The target is an XRE-family plasmid maintenance system antidote protein from Dyadobacter.

Target sequence: MDALTKLKLTAVPDTEWVKDAEYRQENRYWLRVSGTIALAVLRTLREKGITQREFAGLMGCSPQYISKIVKGSENLTLETICKMEKVLQIKLIETPFSHLHDEKHSSQAGQ

Starting nanobody, numbered sequentially along its chain: EVQLVESGGGLVKPGGSLRLSCAASGFTVRGSTIAWFRQAPGKEREFVSAIIGEDEINYVDSVKGRFTISRDNAKNSLYLQMNSLRAEDTAVYYCAALARSYGRSRASMYWGQGTLVTVSS

Here is the predicted structure of the unmutated complex.
């Protein structure tokens, strides 16, 4: 055990900061996706003139939950993502087969 | 050209009822996010109720059990049945849609002109 490691073990660290850093590092791949979704949602709300409180109403959820989503730290379910896409009429996620229906078949919602 | 035209507002006593209508043109209400909002004098616009997709319906808590949103896809119209009206329901009511106009790929936010509902003794 080197001296730096021993010092860390005996210090009184800010354990909340350390835990947060470790969590973000371990989960960074999906946190990046969540962050890009949050940015797309925020841009859309601004572009269409919808407040976060109004969006919460359209989504049928609390304004507090919308606030968590737009901070980009929420582990979103596919159901929630799809609901946001339906409510805002935008695309937030794409898979290799998202364009199974090209322009001849249209990817419209069907209504 | 997308248009939303509200009607049915008026003066009503507390406890009364009104039915608001919103006639839509230039897009299909089925599959759109279509909603009622309201704005009372001196206050911010607030959400009232929405239909999302086929059957998902949301209400603000203050109107649950008193207001009923409905849609007639054949008439391309949205309705709001308002029962047990209170003075606090006094506002201009707006029909709004996040919709794609015919031939467009991007959805936009569209608003009607509003219809005044006054609930007064």
């Amino acid at each position: 055990m080197d001296a730096l490691t021993k010092l860390k073990l005996t210090a009184v660290p800010d354990t909340e900061w350390v835990k947060d850093a470790e969590y973000r590092q371990e989960n960074r791949y999906w946190l990046r996706v969540s962050g890009t979704i949050a940015l797309a949602v925020l841009r859309t709300l601004r572009e269409k003139g919808i407040t976060q409180r109004e969006f919460a109403g359209l989504m049928g959820c609390s304004p507090q939950y919308i606030s968590k989503i737009v901070k980009g730290s929420e582990n979103l379910t596919l159901e929630t993502i799809c609901k946001m896409e339906k409510v805002l009429q935008i695309k937030l996620i794409e898979t290799p087969f998202s364009h199974l229906h090209d322009e001849k078949h249209s990817s419209q919602a069907g209504q | 050209e997308v248009q939303l035209v509200e009607s049915g507002g008026g003066l009503v006593k507390p406890g009364g009822s009104l039915r608001l209508s919103c006639a839509a043109s230039g897009f299909t209400v089925r599959g759109s996010t279509i909603a009622w909002f309201r704005q009372a004098p001196g206050k911010e616009r607030e959400f009232v109720s929405a239909i999302i997709g086929e059957d998902e319906i949301n209400y603000v808590d203050s109107v649950k059990g008193r207001f009923t949103i409905s849609r007639d896809n054949a008439k391309n119209s949205l309705y709001l049945q308002m029962n047990s009206l209170r003075a606090e329901d006094t506002a201009v009511y707006y029909c709004a849609a996040l919709a794609r106009s015919y031939g467009r790929s991007r959805a936009s936010m569209y608003w009607g002109q509003g219809t005044l509902v006054t609930v007064s003794s």

All structures are computed models, and the binding effects estimated from them have not been tested by experiment.

The first variant, N58->F, changes a CDR2 asparagine that hydrogen-bonds to the backbone of target L58 and rests against G60. Relative to the starting design, which serves as the baseline, computed binding goes down sharply. The variant has no reliably modelled pose. Phenylalanine cannot form the side-chain hydrogen bond, and its ring may be too bulky so near the target's backbone.

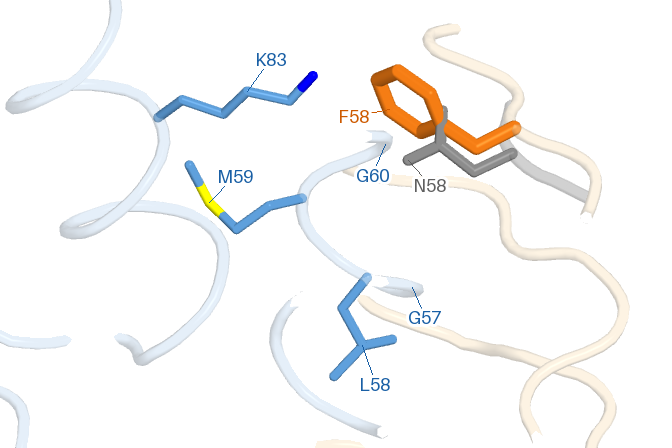
N58->F with target G57, L58, M59, G60 and K83, showing the old side chain in gray, the new in orange and target residues in blue. These views use one predicted model apiece and draw its polar contacts as dashes; the discussion ignores those that don't recur across predictions.

N58->L replaces the same hydrogen-bonding amide with an aliphatic side chain. The swap is predicted to be damaging. The binder's placement is uncertain, plausibly because leucine leaves the backbone of target L58 without its polar partner.

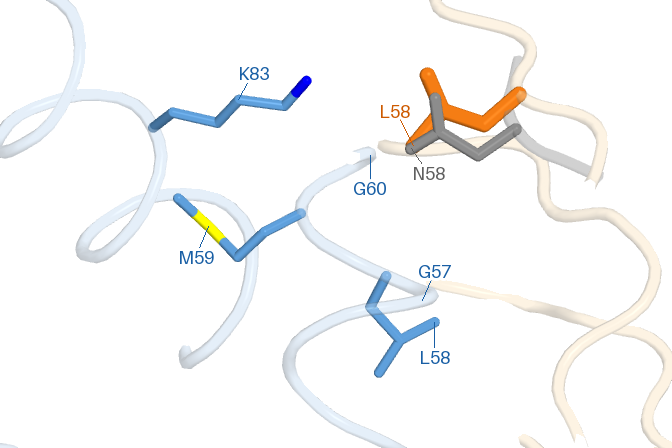
N58->L beside target G57, L58, M59, G60 and K83.

In CDR3, M109->Q alters a methionine lying against target K48 and I50. The result is a large predicted loss, and no dependable complex emerges. Glutamine is similar in length, so the likely problem is a polar amide facing isoleucine and the hydrocarbon stem of lysine.

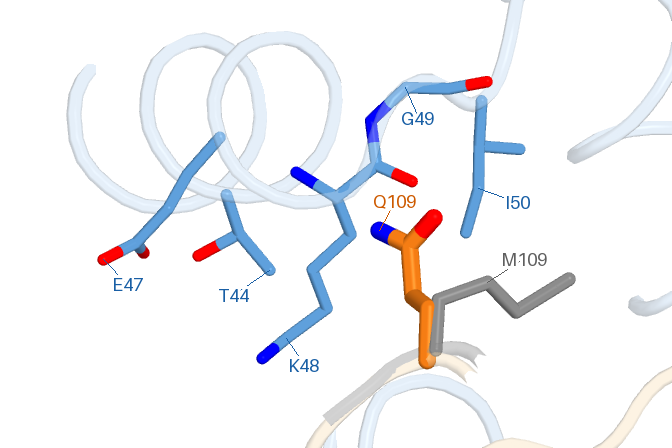
M109->Q overlaid on the baseline pose, with target T44, E47, K48, G49 and I50.

A107->E changes a CDR3 alanine that touches target Q89 and hydrogen-bonds through its own backbone to target K48. This variant is predicted to bind far more weakly. Its contacts cannot be assigned reliably, but a longer, charged side chain may prevent the loop from approaching closely.

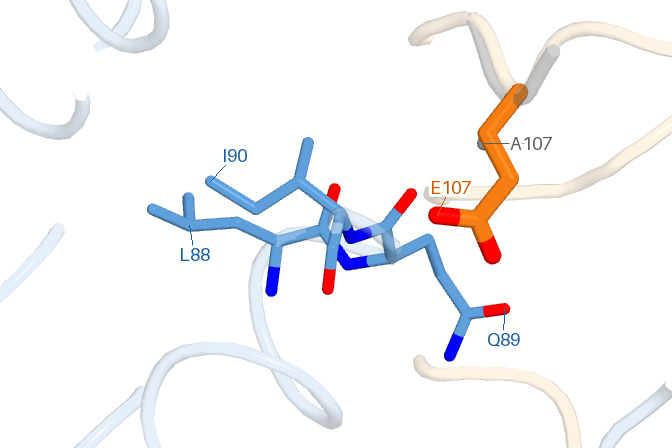
A107->E overlaid on the baseline pose, with target L88, Q89 and I90.

S32->T adds a methyl group to a CDR1 serine that has no consistent contact with the target. Computed binding goes down, and the pose becomes uncertain. The contacts do not explain this result, although a branched side chain could alter the loop's shape.

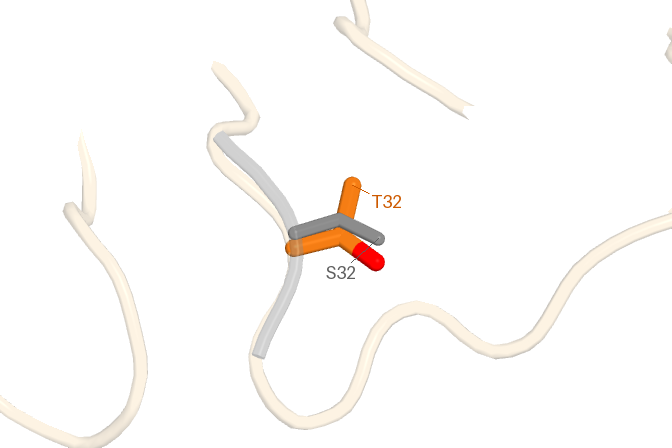
S32->T, with no target residue near enough to draw.

E56->D shortens a CDR2 glutamate that lies along target K83 and forms salt bridges with K83 and K86. A predicted loss follows, with no well-defined binding geometry. Because the charge is unchanged, the reach of the side chain probably matters here.

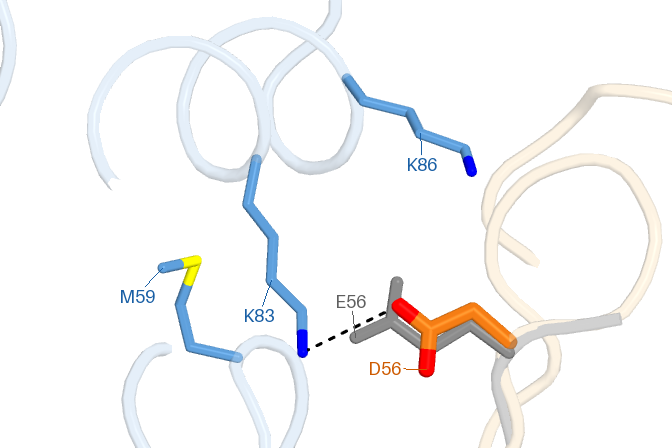
E56->D with target M59, K83 and K86.

G31->L places a side chain on a CDR1 glycine that only grazes target Q89. The swap is predicted to be severely damaging and yields no trustworthy pose. So slight an original contact explains little, but leucine may be too large for this part of the loop.

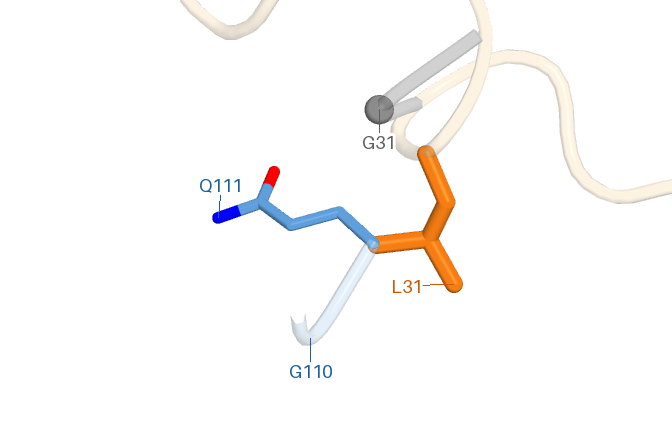
G31->L overlaid on the baseline pose, with target G110 and Q111.

N58->I returns to the asparagine that bonds to the backbone of target L58 and touches G60. The variant is predicted to bind more weakly, and its placement is unresolved. Phenylalanine, leucine and isoleucine all fall below asparagine, which suggests that hydrophobic bulk cannot replace this hydrogen bond.

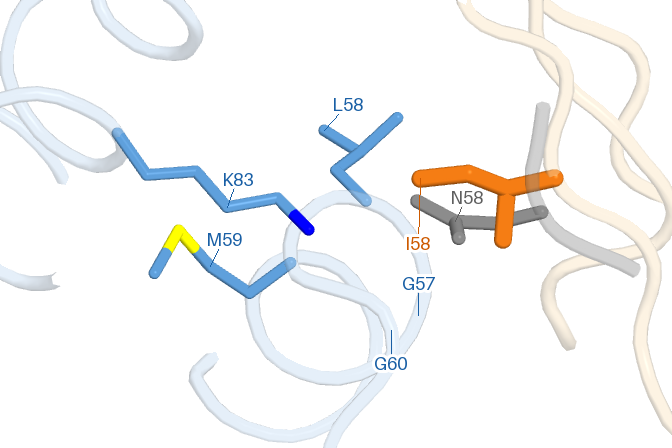
N58->I with target G57, L58, M59, G60 and K83.

In CDR1, T33->D replaces a threonine that hydrogen-bonds to the backbone of target K86 and V87 and sits against V87. Computed binding drops steeply, so the starting design remains the baseline. No reliable pose is available. Aspartate lacks the hydroxyl donor, and its charge is probably unfavorable beside backbone carbonyls.

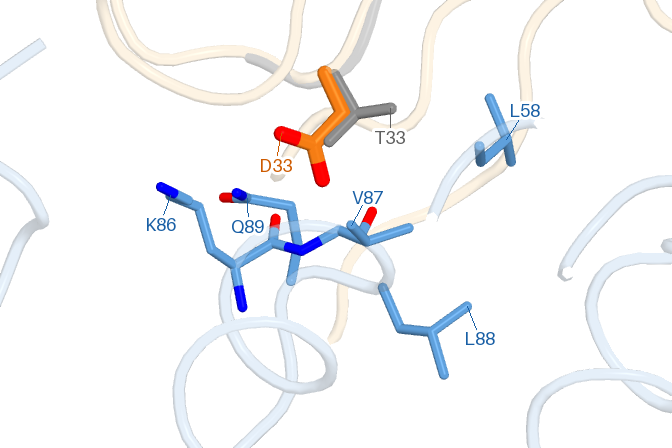
T33->D overlaid on the baseline pose, with target L58, K86, V87, L88 and Q89.

The next variant is G31->A + E56->M + S108->I. In the baseline, binder G31 and S108 brush target Q89 and K48 respectively, while E56 pairs with target K83 and K86. The combination is predicted to be advantageous and becomes the baseline.

A31 has no steady contact, M56 lies against target K83 without the salt bridges, and I108 meets target K48. Binder L98 gains packing and a backbone hydrogen bond with target Q89 but leaves I50. Binder T33 shifts its packing from target V87 to L58 and loses its bond to K86. Nonpolar contact with the lysine stems may contribute, but no single swap can be credited.

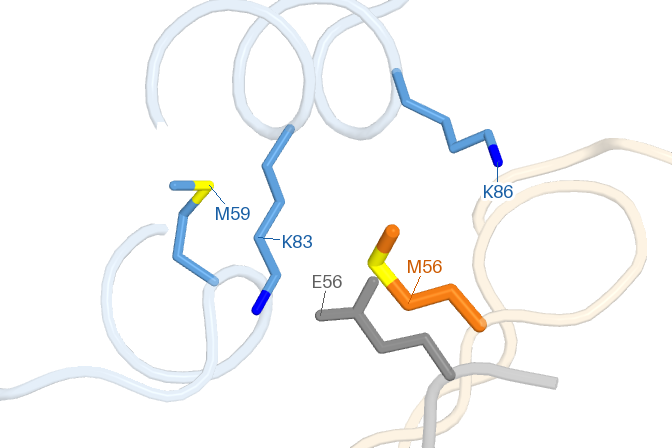
E56->M from the combined variant, with target M59, K83 and K86.

A35->I enlarges a CDR1 alanine that scarcely reaches target L58. The modelled interface improves, and the swap is carried forward. I35 now packs against that leucine, probably filling space that alanine leaves empty. Binder R45 gains a hydrogen bond to the backbone of target G49, and binder F47 and A107 gain contact with target E54 and Q89 respectively. In exchange, binder T33 loses its contacts with target L58 and V87, and I108 leaves target K48.

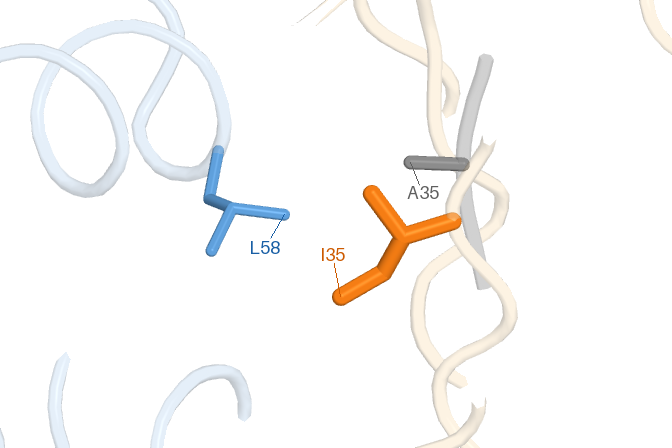
A35->I beside target L58.

A50->V + M56->D + L98->Q spans CDR2 and CDR3. Binder A50 is in marginal contact with target L58, and M56 rests on target K83. Binder L98 touches target K48, L88 and Q89, with a backbone hydrogen bond to the last. Together the swaps give a predicted loss.

V50 packs against target L58, and D56 forms a salt bridge with target K86. Q98 hydrogen-bonds to target K48 and the V87 backbone and still touches Q89, but no longer L88. The new polar contacts may not repay the lost nonpolar packing, though the individual effects are not separated.

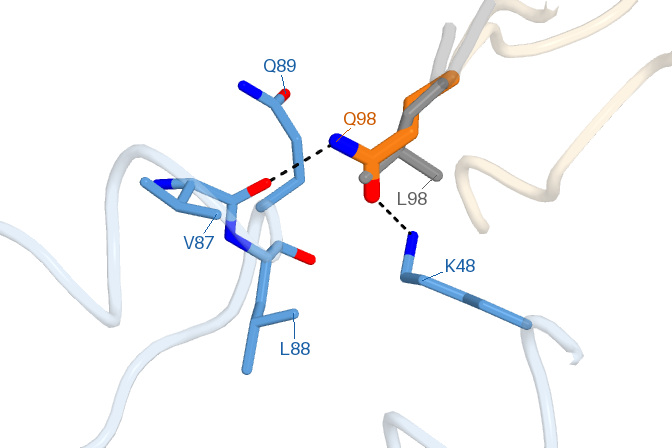
L98->Q from the combined variant, with target K48, V87, L88 and Q89.

M56->D alone replaces the methionine resting on target K83. Computed binding goes down, so this swap could account for at least part of the preceding result. D56 trades that packing for a salt bridge with target K86. Binder T33 and R100 gain hydrogen bonds to the target's V87 backbone and Q89 respectively, while binder L98 loses its bond to Q89. As with E56->D, aspartate appears too short to lie along target K83.

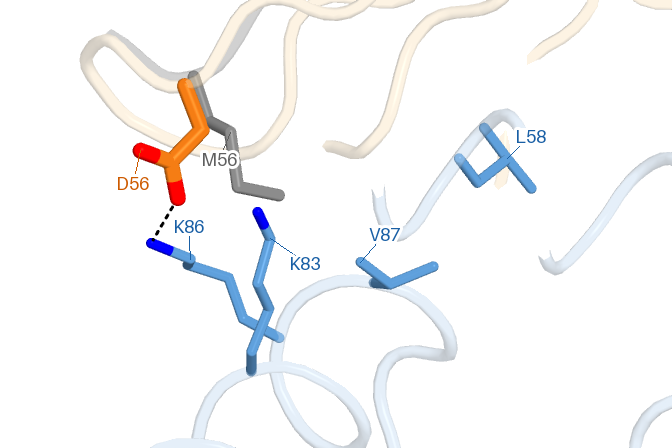
M56->D with target L58, K83, K86 and V87.

A107->L enlarges the alanine that touches target Q89 and bonds through its backbone to K48. The modelled interface deteriorates markedly. L107 keeps those contacts, but binder L98 loses its packing against target L88 and Q89 and its hydrogen bond to Q89. Taken with A107->E, this suggests that extra bulk here, charged or not, disturbs the seating of CDR3.

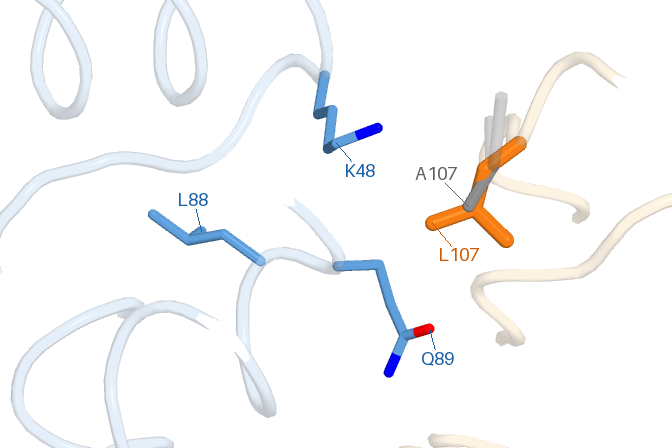
A107->L with target K48, L88 and Q89.

L98->I moves the branch point of a side chain that contacts target K48, L88 and Q89, at a position whose backbone bonds to Q89. The variant is predicted to bind more tightly and becomes the baseline. I98 keeps the packing but not the hydrogen bond. Binder T33 regains its bonds to the backbone of target K86 and V87, and binder R100 bonds to the backbone of target Q89. The altered shape may let the neighboring loop residues settle closer to the target.

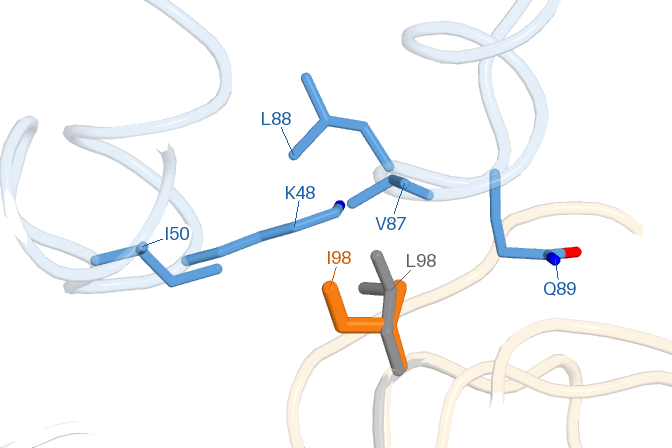
L98->I, with the earlier binder overlaid on the variant's pose, beside target K48, I50, V87, L88 and Q89.

T33->L exchanges the threonine bonded to the backbone of target K86 and V87 for a larger, nonpolar residue. The predicted loss is large. L33 touches target V87 but makes neither hydrogen bond. Since aspartate also fares poorly, a small hydroxyl-bearing side chain is probably what suits this site.

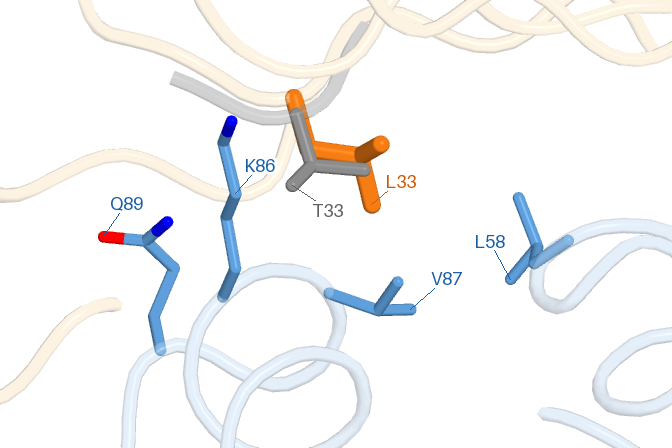
T33->L with target L58, K86, V87 and Q89.

I35->V + A50->L + M109->I changes a set of nonpolar residues. Binder I35 presses on target L58, A50 only skims it, and M109 covers target K48 and I50. The combination is predicted to be damaging and is not kept. V35 and L50 both contact target L58, and I109 retains the methionine's partners. Binder T33 gains a hydrogen bond to target Q89, while binder F47 loses contact with target E54. A poorer steric fit is possible, but the contacts do not single out a cause.

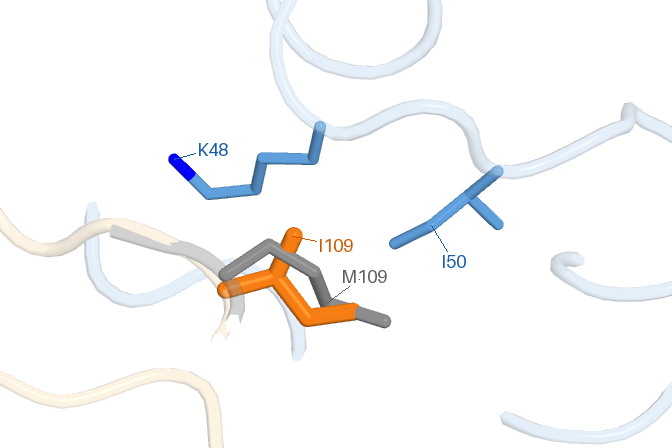
M109->I from the combined variant, with target K48 and I50.

The best design overall carries G31->A + A35->I + E56->M + L98->I + S108->I. Its interface is modelled with confidence, and it is predicted to bind far more tightly than the starting design.

Final sequence: EVQLVESGGGLVKPGGSLRLSCAASGFTVRASTIIWFRQAPGKEREFVSAIIGEDMINYVDSVKGRFTISRDNAKNSLYLQMNSLRAEDTAVYYCAAIARSYGRSRAIMYWGQGTLVTVSS

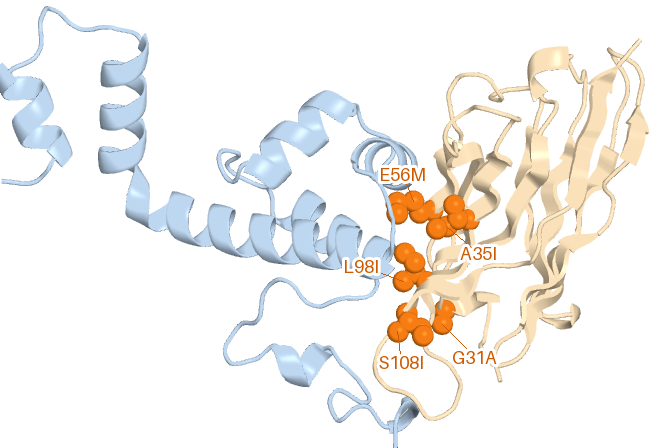
The whole final complex, with the target in pale blue, the binder in pale orange and side chains that differ from the start as orange spheres.

The predictions favor a binder that covers this target's hydrophobic residues and lysine stems with well-fitted nonpolar side chains. Isoleucine is preferred at binder position 35, against target L58, and at 98, against target K48, L88 and Q89. Methionine suits position 109, over target K48 and I50, and ranks above aspartate at 56, along target K83. Binder F37, F47 and I52 extend the packing, and binder R45 and R106 form salt bridges with target E54 and E47 respectively, although no variant tests these positions.

The models also favor compact polar residues facing the target's backbone, namely binder T33 at target K86 and V87 and binder N58 at target L58, along with a small residue at binder position 107. They argue against nonpolar replacements at binder positions 33 and 58, aspartate at 33 or 56, glutamine at 109, threonine at 32, and bulky side chains at 31 or 107.